# Design review: a minibinder against a Bacteroidota GreA/GreB family elongation factor

Target sequence: MNNLKNQVVLSQEDYNLLTKHVKPTENNDNTMSLAYELGRAKILPQAEIPKDRVKINSVVEIKDLDTNIKTVLTIVPPEQADIKQQKISVLTPIGSALIGFKENDQVEWKMPAGLKKYKIIKVN

Starting binder, 64 residues: SIVDRIYRLANELMKKPPEERREPLRQFFEAFREAVRSGSIDPEQVRLFRLYFGDAAEEILRQQ

Backbone model:
Amino acid sequence: MNNLKNQVVLSQEDYNLLTKHVKPTENNDNTMSLAYELGRAKILPQAEIPKDRVKINSVVEIKDLDTNIKTVLTIVPPEQADIKQQKISVLTPIGSALIGFKENDQVEWKMPAGLKKYKIIKVN
Amino acid sequence: SIVDRIYRLANELMKKPPEERREPLRQFFEAFREAVRSGSIDPEQVRLFRLYFGDAAEEILRQQ
């Protein structure tokens, strides 16, 4: 539940896109799910979304807080996914972990080695 | 090639919502495991695939 200390903020457009694929829930059986994040999201008009929030089409740099390795990826709609160009679907585990959070947020996600912590370094 | 197949399967997988990923994930990680075992895939790409798909991939592989 460490992600709960971070507010999730989405545009109506991004929210609508995500809910086509994932139904929001208030059920807290799995708080590390996109369904849960959508259920708690604050929805703002596109023009009011701060520039440092991760949105559909954002280029995001993250840092693995255990290894300090930095990775850059672009969050895209599922149909625009192209792994060779690091265009990663928002529906993937990593895309879901990042959407709606902001620069300097630390996010946790369940990975093969256990819970992993990433810091959002930059959002474009 | 096995690498081309892995990229194609990964792109298809990325289009699925969580509840529809089970079989695409299985197909992807069968091919991925073979590529890693045979040395056909770059270690950095291995790291990125694990980052993108997280423990969902490992959970499917454990159900052998």

The site combines a target loop carrying A81, D82, I83 and K84 with a largely hydrophobic surface formed by strand residues I69, T71, I88 and Y118 and helix residue I94. Target I83 is the hub, touched by binder residues Y7, A10, N11 and M14 from helix 1 and F49 and Y52 from helix 3. The binder's helix 4 lies against another target loop, around M111 and P112.

All structures and effects on binding described here are computed, so however plausible they look, none is a measurement. Each round mutates the incumbent, the best design so far. Residues belong to the binder unless identified as the target's.

## Helix 3 and the hydrophobic surface

Round 1 makes Y52->F, at a tyrosine that rests against target I83, I88 and I94 and shares a backbone hydrogen bond with the last of these. The result is a large predicted loss, and the variant has no reliable placement on the target. Only the hydroxyl is removed, and the starting contacts do not explain why it should matter so much.

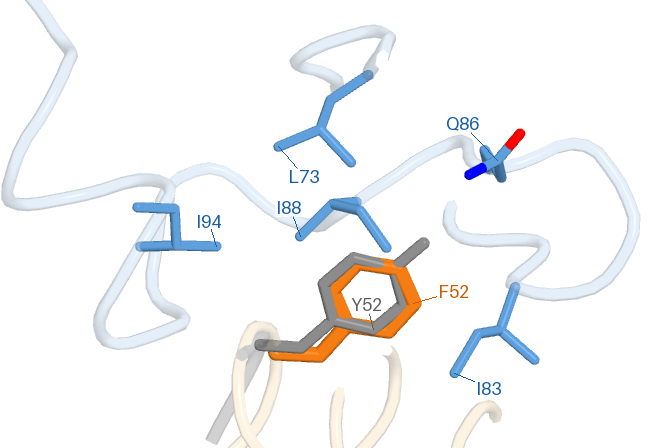
Y52->F, with the old side chain in gray, the new one in orange, and target L73, I83, Q86, I88 and I94 in blue. These views use one predicted model apiece and draw its polar contacts as dashes; the description keeps to bonds found in a majority of the models.

Round 2 tries R47->N + L51->F + E58->Y. R47 touches target I69 and hydrogen-bonds to target T71, L51 sits among target I62, T71, I94 and Y118, and E58, in helix 4, meets target P112. This variant is a far poorer predicted binder, with an uncertain bound arrangement. Asparagine may lack arginine's reach, or phenylalanine may crowd the leucine's site, but the effects cannot be separated.

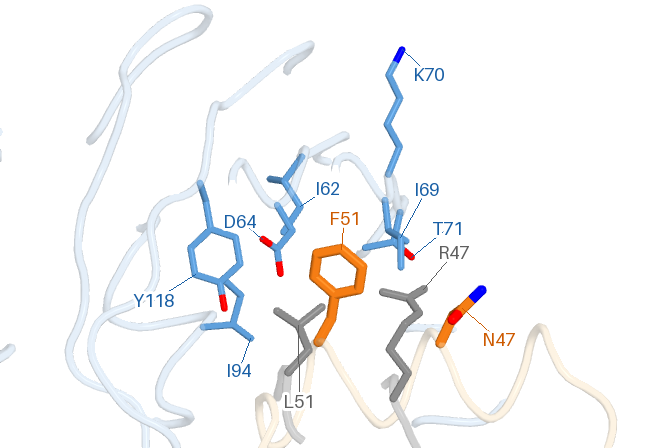
L51->F and R47->N beside target I62, I69, T71, I94 and Y118.

Round 3 changes consecutive residues with R50->P + L51->K + Y52->K. R50 only grazes target M111, whereas L51 and Y52 cover the hydrophobic surface around target I94. The combination is predicted to be severely damaging, and no dependable complex emerges. Proline could disrupt helix 3, and the lysines would bring charge onto nonpolar side chains. The starting design remains the incumbent.

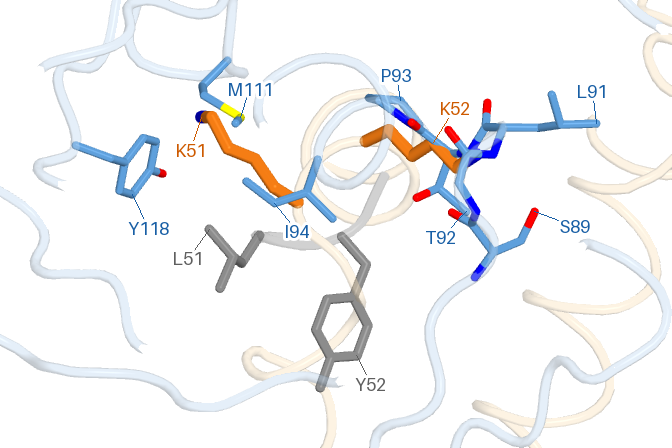
Y52->K and L51->K, overlaid on the earlier design's pose, near target T92, P93, I94, M111 and Y118.

## Helices 1 and 4 against the target loops

Round 4 introduces N11->D + D42->S + G54->P. N11 hydrogen-bonds to the backbone of target I83, loop residue D42 has no lasting contact, and G54, in helix 4, brushes target K110, M111 and P112. Together they give a predicted gain, and all three enter the incumbent.

P54 now packs against target P93 and M111, plausibly adding nonpolar contact while stiffening the start of its helix. D11 keeps the backbone bond and touches target D82, despite their like charges. S42 stays out of contact. Elsewhere, D4 gains a salt bridge to target K84 and K15 reaches target E79, while P18 leaves target V22. This round alone cannot assign credit to any one mutation.

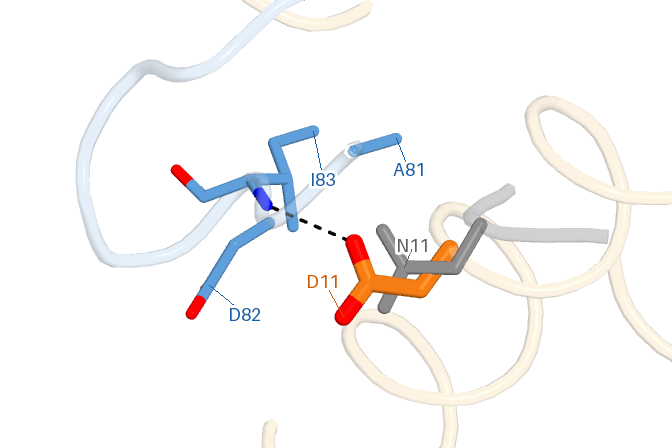
N11->D next to target A81, D82 and I83.

## Around target I83 and T71

Round 5 applies Y52->F to the new incumbent, where the tyrosine lies on target I83 and I88 and hydrogen-bonds to target Q86. The variant is expected to be a weaker binder. F52 retains the packing on both isoleucines but cannot make the hydrogen bond, and M14 loses touch with target I83. The hydroxyl may help seat this cluster, although that particular bond cannot account for round 1.

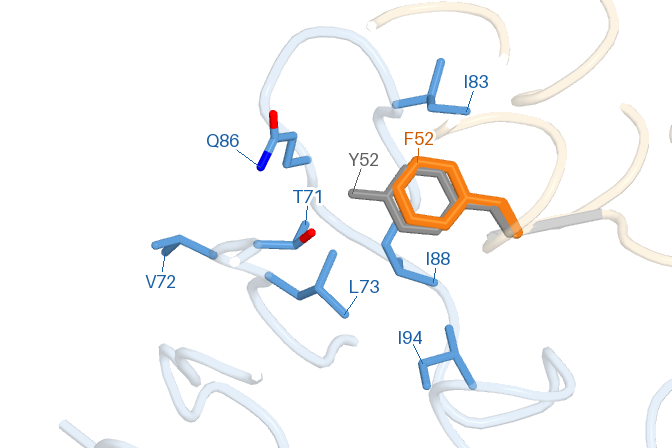
Y52->F among target L73, I83, Q86, I88 and I94.

Round 6 makes A10->V, enlarging a helix 1 side chain that sits directly on target I83. A large predicted loss follows, and the binder cannot be placed with confidence. The likely cause is crowding, since a branched side chain needs more room between the helix and the isoleucine.

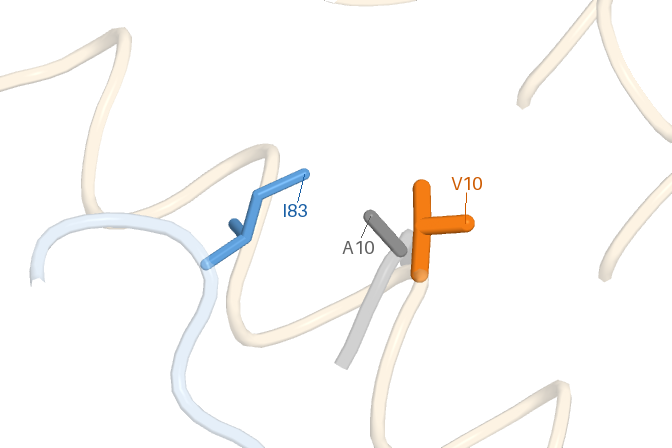
A10->V, superimposed on the earlier design's pose, facing target I83.

Round 7 reverses a charge with R47->E, at the arginine that lies along target I69 and bonds to target T71. This is predicted to be highly damaging and leaves no trustworthy view of the new contacts. Glutamate is shorter and cannot donate a side-chain hydrogen bond, so it probably fails to hold this edge of the site.

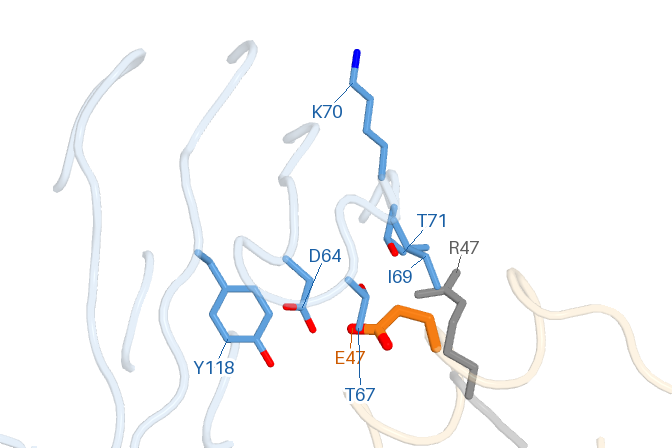
R47->E near target D64, T67, I69, K70 and T71.

Round 8 combines K15->M + R47->L + F49->W. K15, in helix 1, touches target E79 and A81, R47 engages target I69 and T71, and F49 leans on target I83. The design is expected to be a much weaker binder, and its position on the target is unresolved. Losing the positive, hydrogen-bonding side chains could be responsible, as could the added bulk of tryptophan. The round 4 design stays in place.

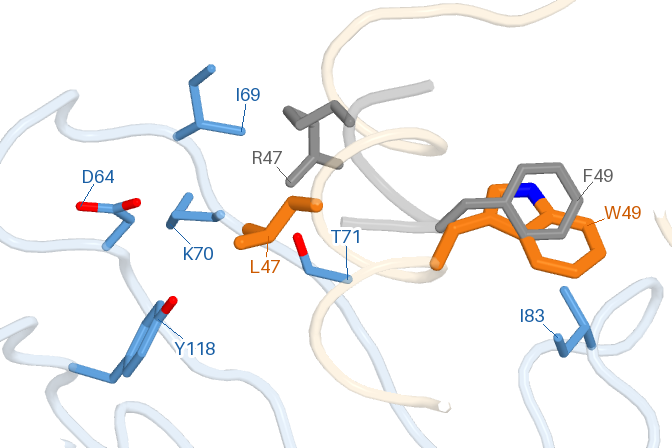
R47->L and F49->W with target I69, T71, I83 and Y118.

## The end of helix 1 and the following loop

Round 9 makes K15->R, exchanging the lysine on target E79 and A81 for another positive residue. The variant is a better predicted binder and becomes the incumbent. R15 keeps that packing and adds a hydrogen bond to the backbone of target A81. Its guanidinium group probably reaches the backbone more easily, while its charge still suits this acidic loop.

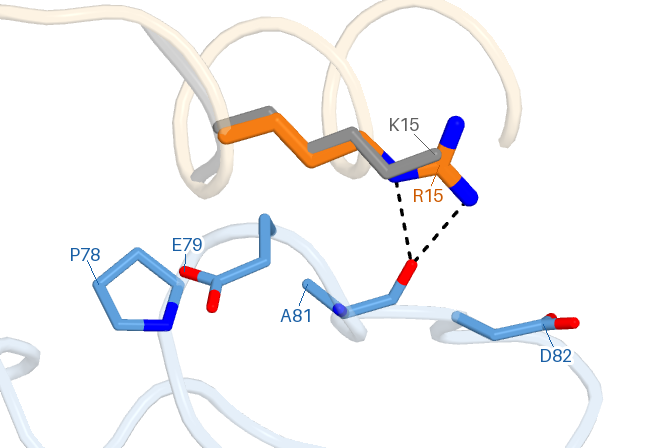
K15->R alongside target P78, E79, A81 and D82.

Round 10 tests P17->L in the loop after helix 1, where the proline has no persistent target contact. The predicted loss is large, with no convincing bound structure. Contacts do not explain it, though proline's rigidity may help set the turn between helices 1 and 2.

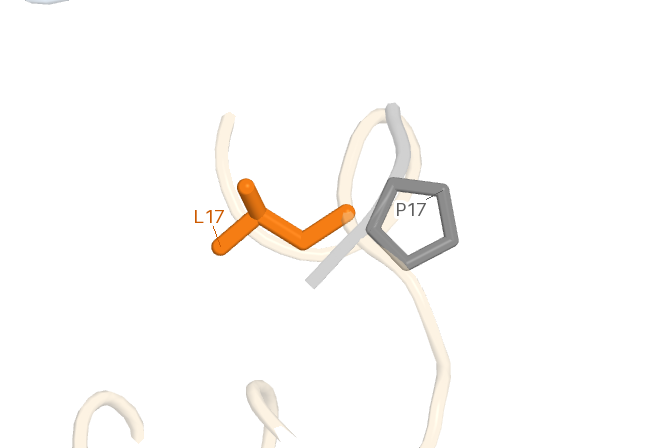
P17->L, overlaid on the earlier design's pose, with no target residue near enough to draw.

## Contacts on either side of the hub

Round 11 brings together D11->K + R47->M + L51->W. D11 contacts target D82 and the backbone of target I83, R47 holds target I69 and T71, and L51 nestles against target T71, I94 and Y118. The outcome is a far poorer predicted binder that does not settle into a clear complex. Lysine might seem a good partner for target D82, but any benefit is hidden here. Methionine gives up arginine's hydrogen bond, and tryptophan may be too large for the leucine's site.

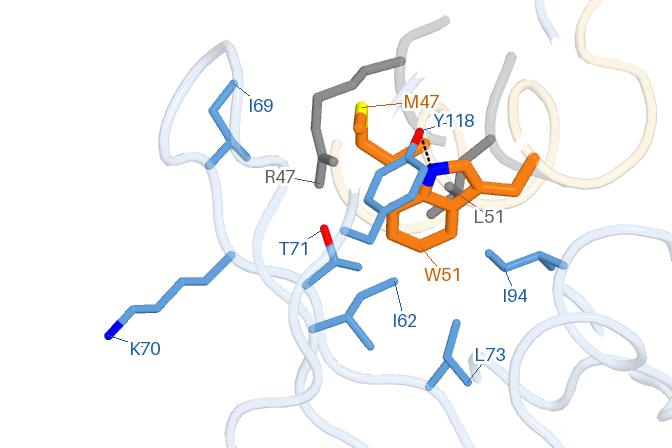
L51->W and R47->M against target I62, I69, T71, I94 and Y118.

Round 12 restores a starting residue with P54->G, removing a ring that now touches target P93, M111 and P112. The reversion is predicted to be strongly damaging, and the binding geometry becomes uncertain. Because it isolates position 54, it suggests that proline contributed to the predicted gain in round 4, through packing, backbone rigidity or both.

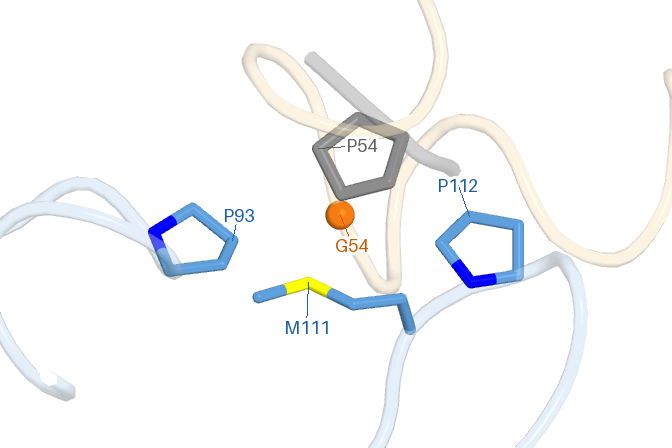
P54->G beside target P93, M111 and P112.

Round 13 makes R15->F, replacing the arginine that lies on target E79 and A81 and bonds to the latter's backbone. A much weaker binder is expected, and its contacts cannot be read reliably. An aromatic ring offers neither positive charge nor a hydrogen-bond donor, which probably explains why it does worse here than lysine or arginine. The round 9 design remains the incumbent.

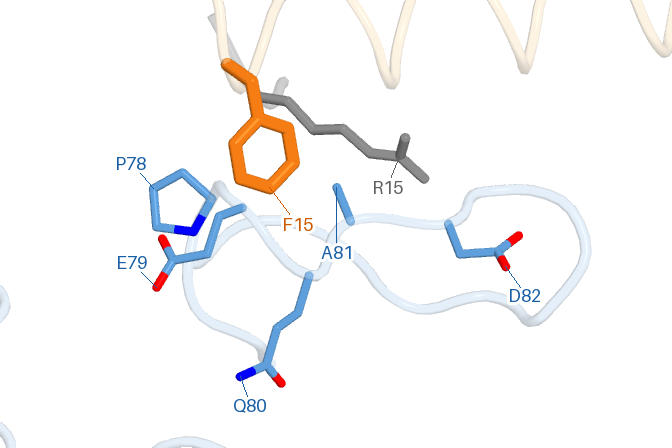
R15->F, laid over the earlier design's pose, near target P78, E79, Q80, A81 and D82.

## The pocket for target I83 and the binder's loops

Round 14 makes A10->G, deleting the methyl group that rests on target I83. The mutation is predicted to be advantageous and is carried forward. G10 hardly meets the isoleucine, but F53, in the loop after helix 3, now packs against it, while Y52 loses its hydrogen bond to target Q86. Taken with the valine result, this suggests that less bulk at position 10 lets target I83 settle further among the aromatic rings, outweighing glycine's usual cost in a helix.

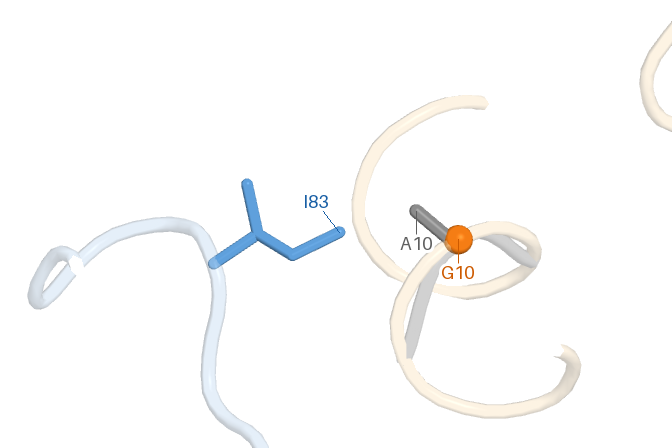
A10->G opposite target I83.

Round 15 tries P17->L + Y52->F + F53->L. P17 makes no sustained contact, Y52 lies on target I83 and I88, and F53 touches target I83. The set produces a large predicted loss, without a well-defined complex. Leucine may fill the space of F53 poorly, but the other two mutations have each been predicted to be damaging alone, so position 53 cannot be judged.

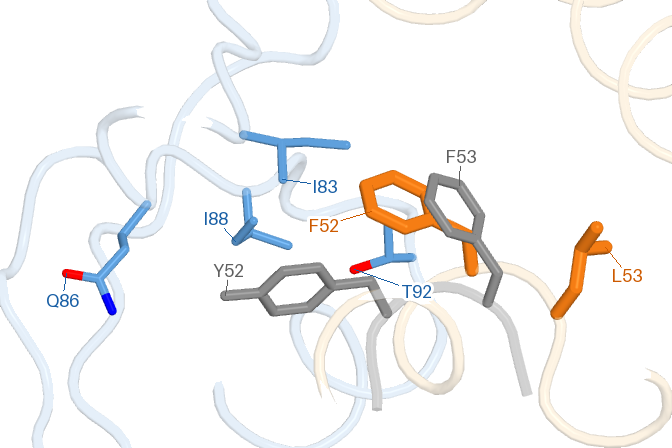
Y52->F and F53->L, superimposed on the earlier design's pose, with target I83, Q86, I88 and T92.

Round 16 applies P17->L alone, with the proline still lacking a regular partner on the target. Once more the variant is a far poorer predicted binder whose placement is unclear. The repeat on a different incumbent supports the inference that P17 maintains the binder's own shape.

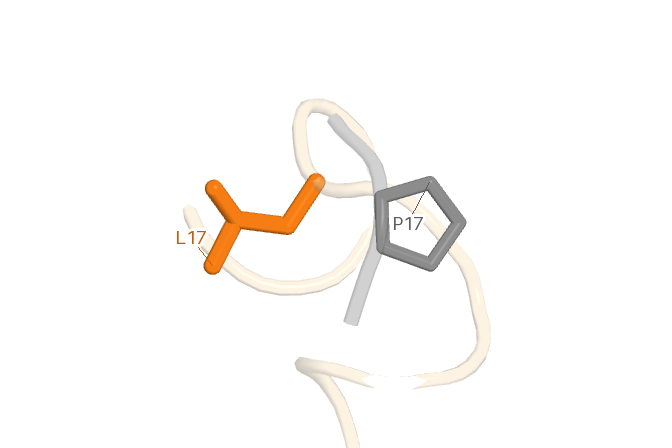
P17->L, placed on the earlier design's pose, too far from the target for any of its residues to appear.

Round 17 makes D11->L, at the aspartate that sits against the like-charged target D82 and hydrogen-bonds to the backbone of target I83. The change is predicted to be very damaging, and no credible binding mode is found. Leucine removes the possible repulsion but also any side-chain hydrogen bonding. Since asparagine and aspartate both make the backbone bond, a small polar residue seems to matter more than relief of the charge clash.

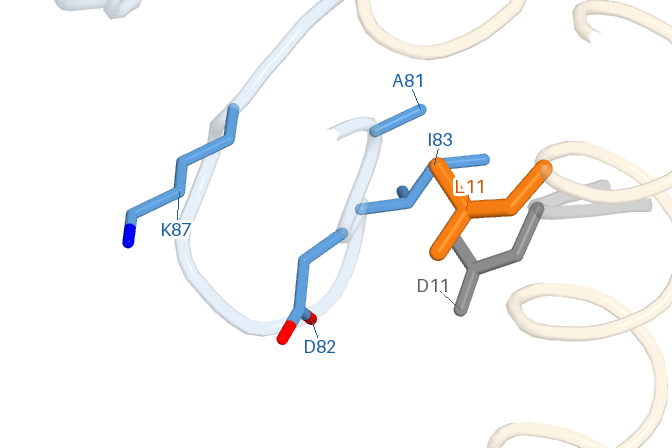
D11->L, overlaid on the earlier design's pose, near target A81, D82, I83 and K87.

## The whole interface

The best design is the incumbent from round 14, which carries A10->G + N11->D + K15->R + D42->S + G54->P. It is a far better predicted binder than the start, and its interface is modelled with confidence.

Final sequence: SIVDRIYRLGDELMRKPPEERREPLRQFFEAFREAVRSGSISPEQVRLFRLYFPDAAEEILRQQ

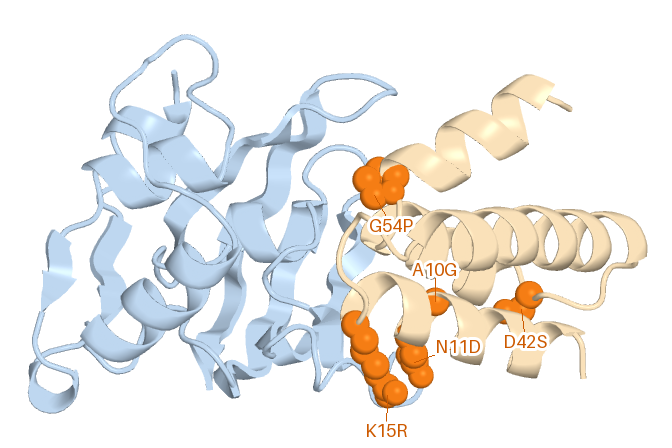
The final complex, with the target in pale blue, the binder in pale orange and the side chains that differ from the start as orange spheres.

The predictions favor a binder that surrounds target I83 with nonpolar and aromatic side chains, here Y7, M14, F49, Y52 and F53, and leaves it room with glycine at position 10. Tyrosine is preferred to phenylalanine at 52, even though its bond to target Q86 appears dispensable. Along the same target loop, they favor hydrogen bonds to the backbone, from a small polar residue at 11 and arginine at 15. D4, paired with target K84, is untested by mutation, as are Y7 and M14.

Across the rest of the site, the favored arrangement has arginine at 47 on target I69 and T71, and proline at 54 on target P93 and M111, with D55 and E58 beside target P112. Leucine at 51 covers target T71, I94 and Y118, though its replacements appear only in combinations. The predictions argue against added bulk at 10, hydrophobic replacements at 11 or 15, a negative charge at 47 and glycine at 54. They also favor keeping P17, despite its lack of a lasting target contact.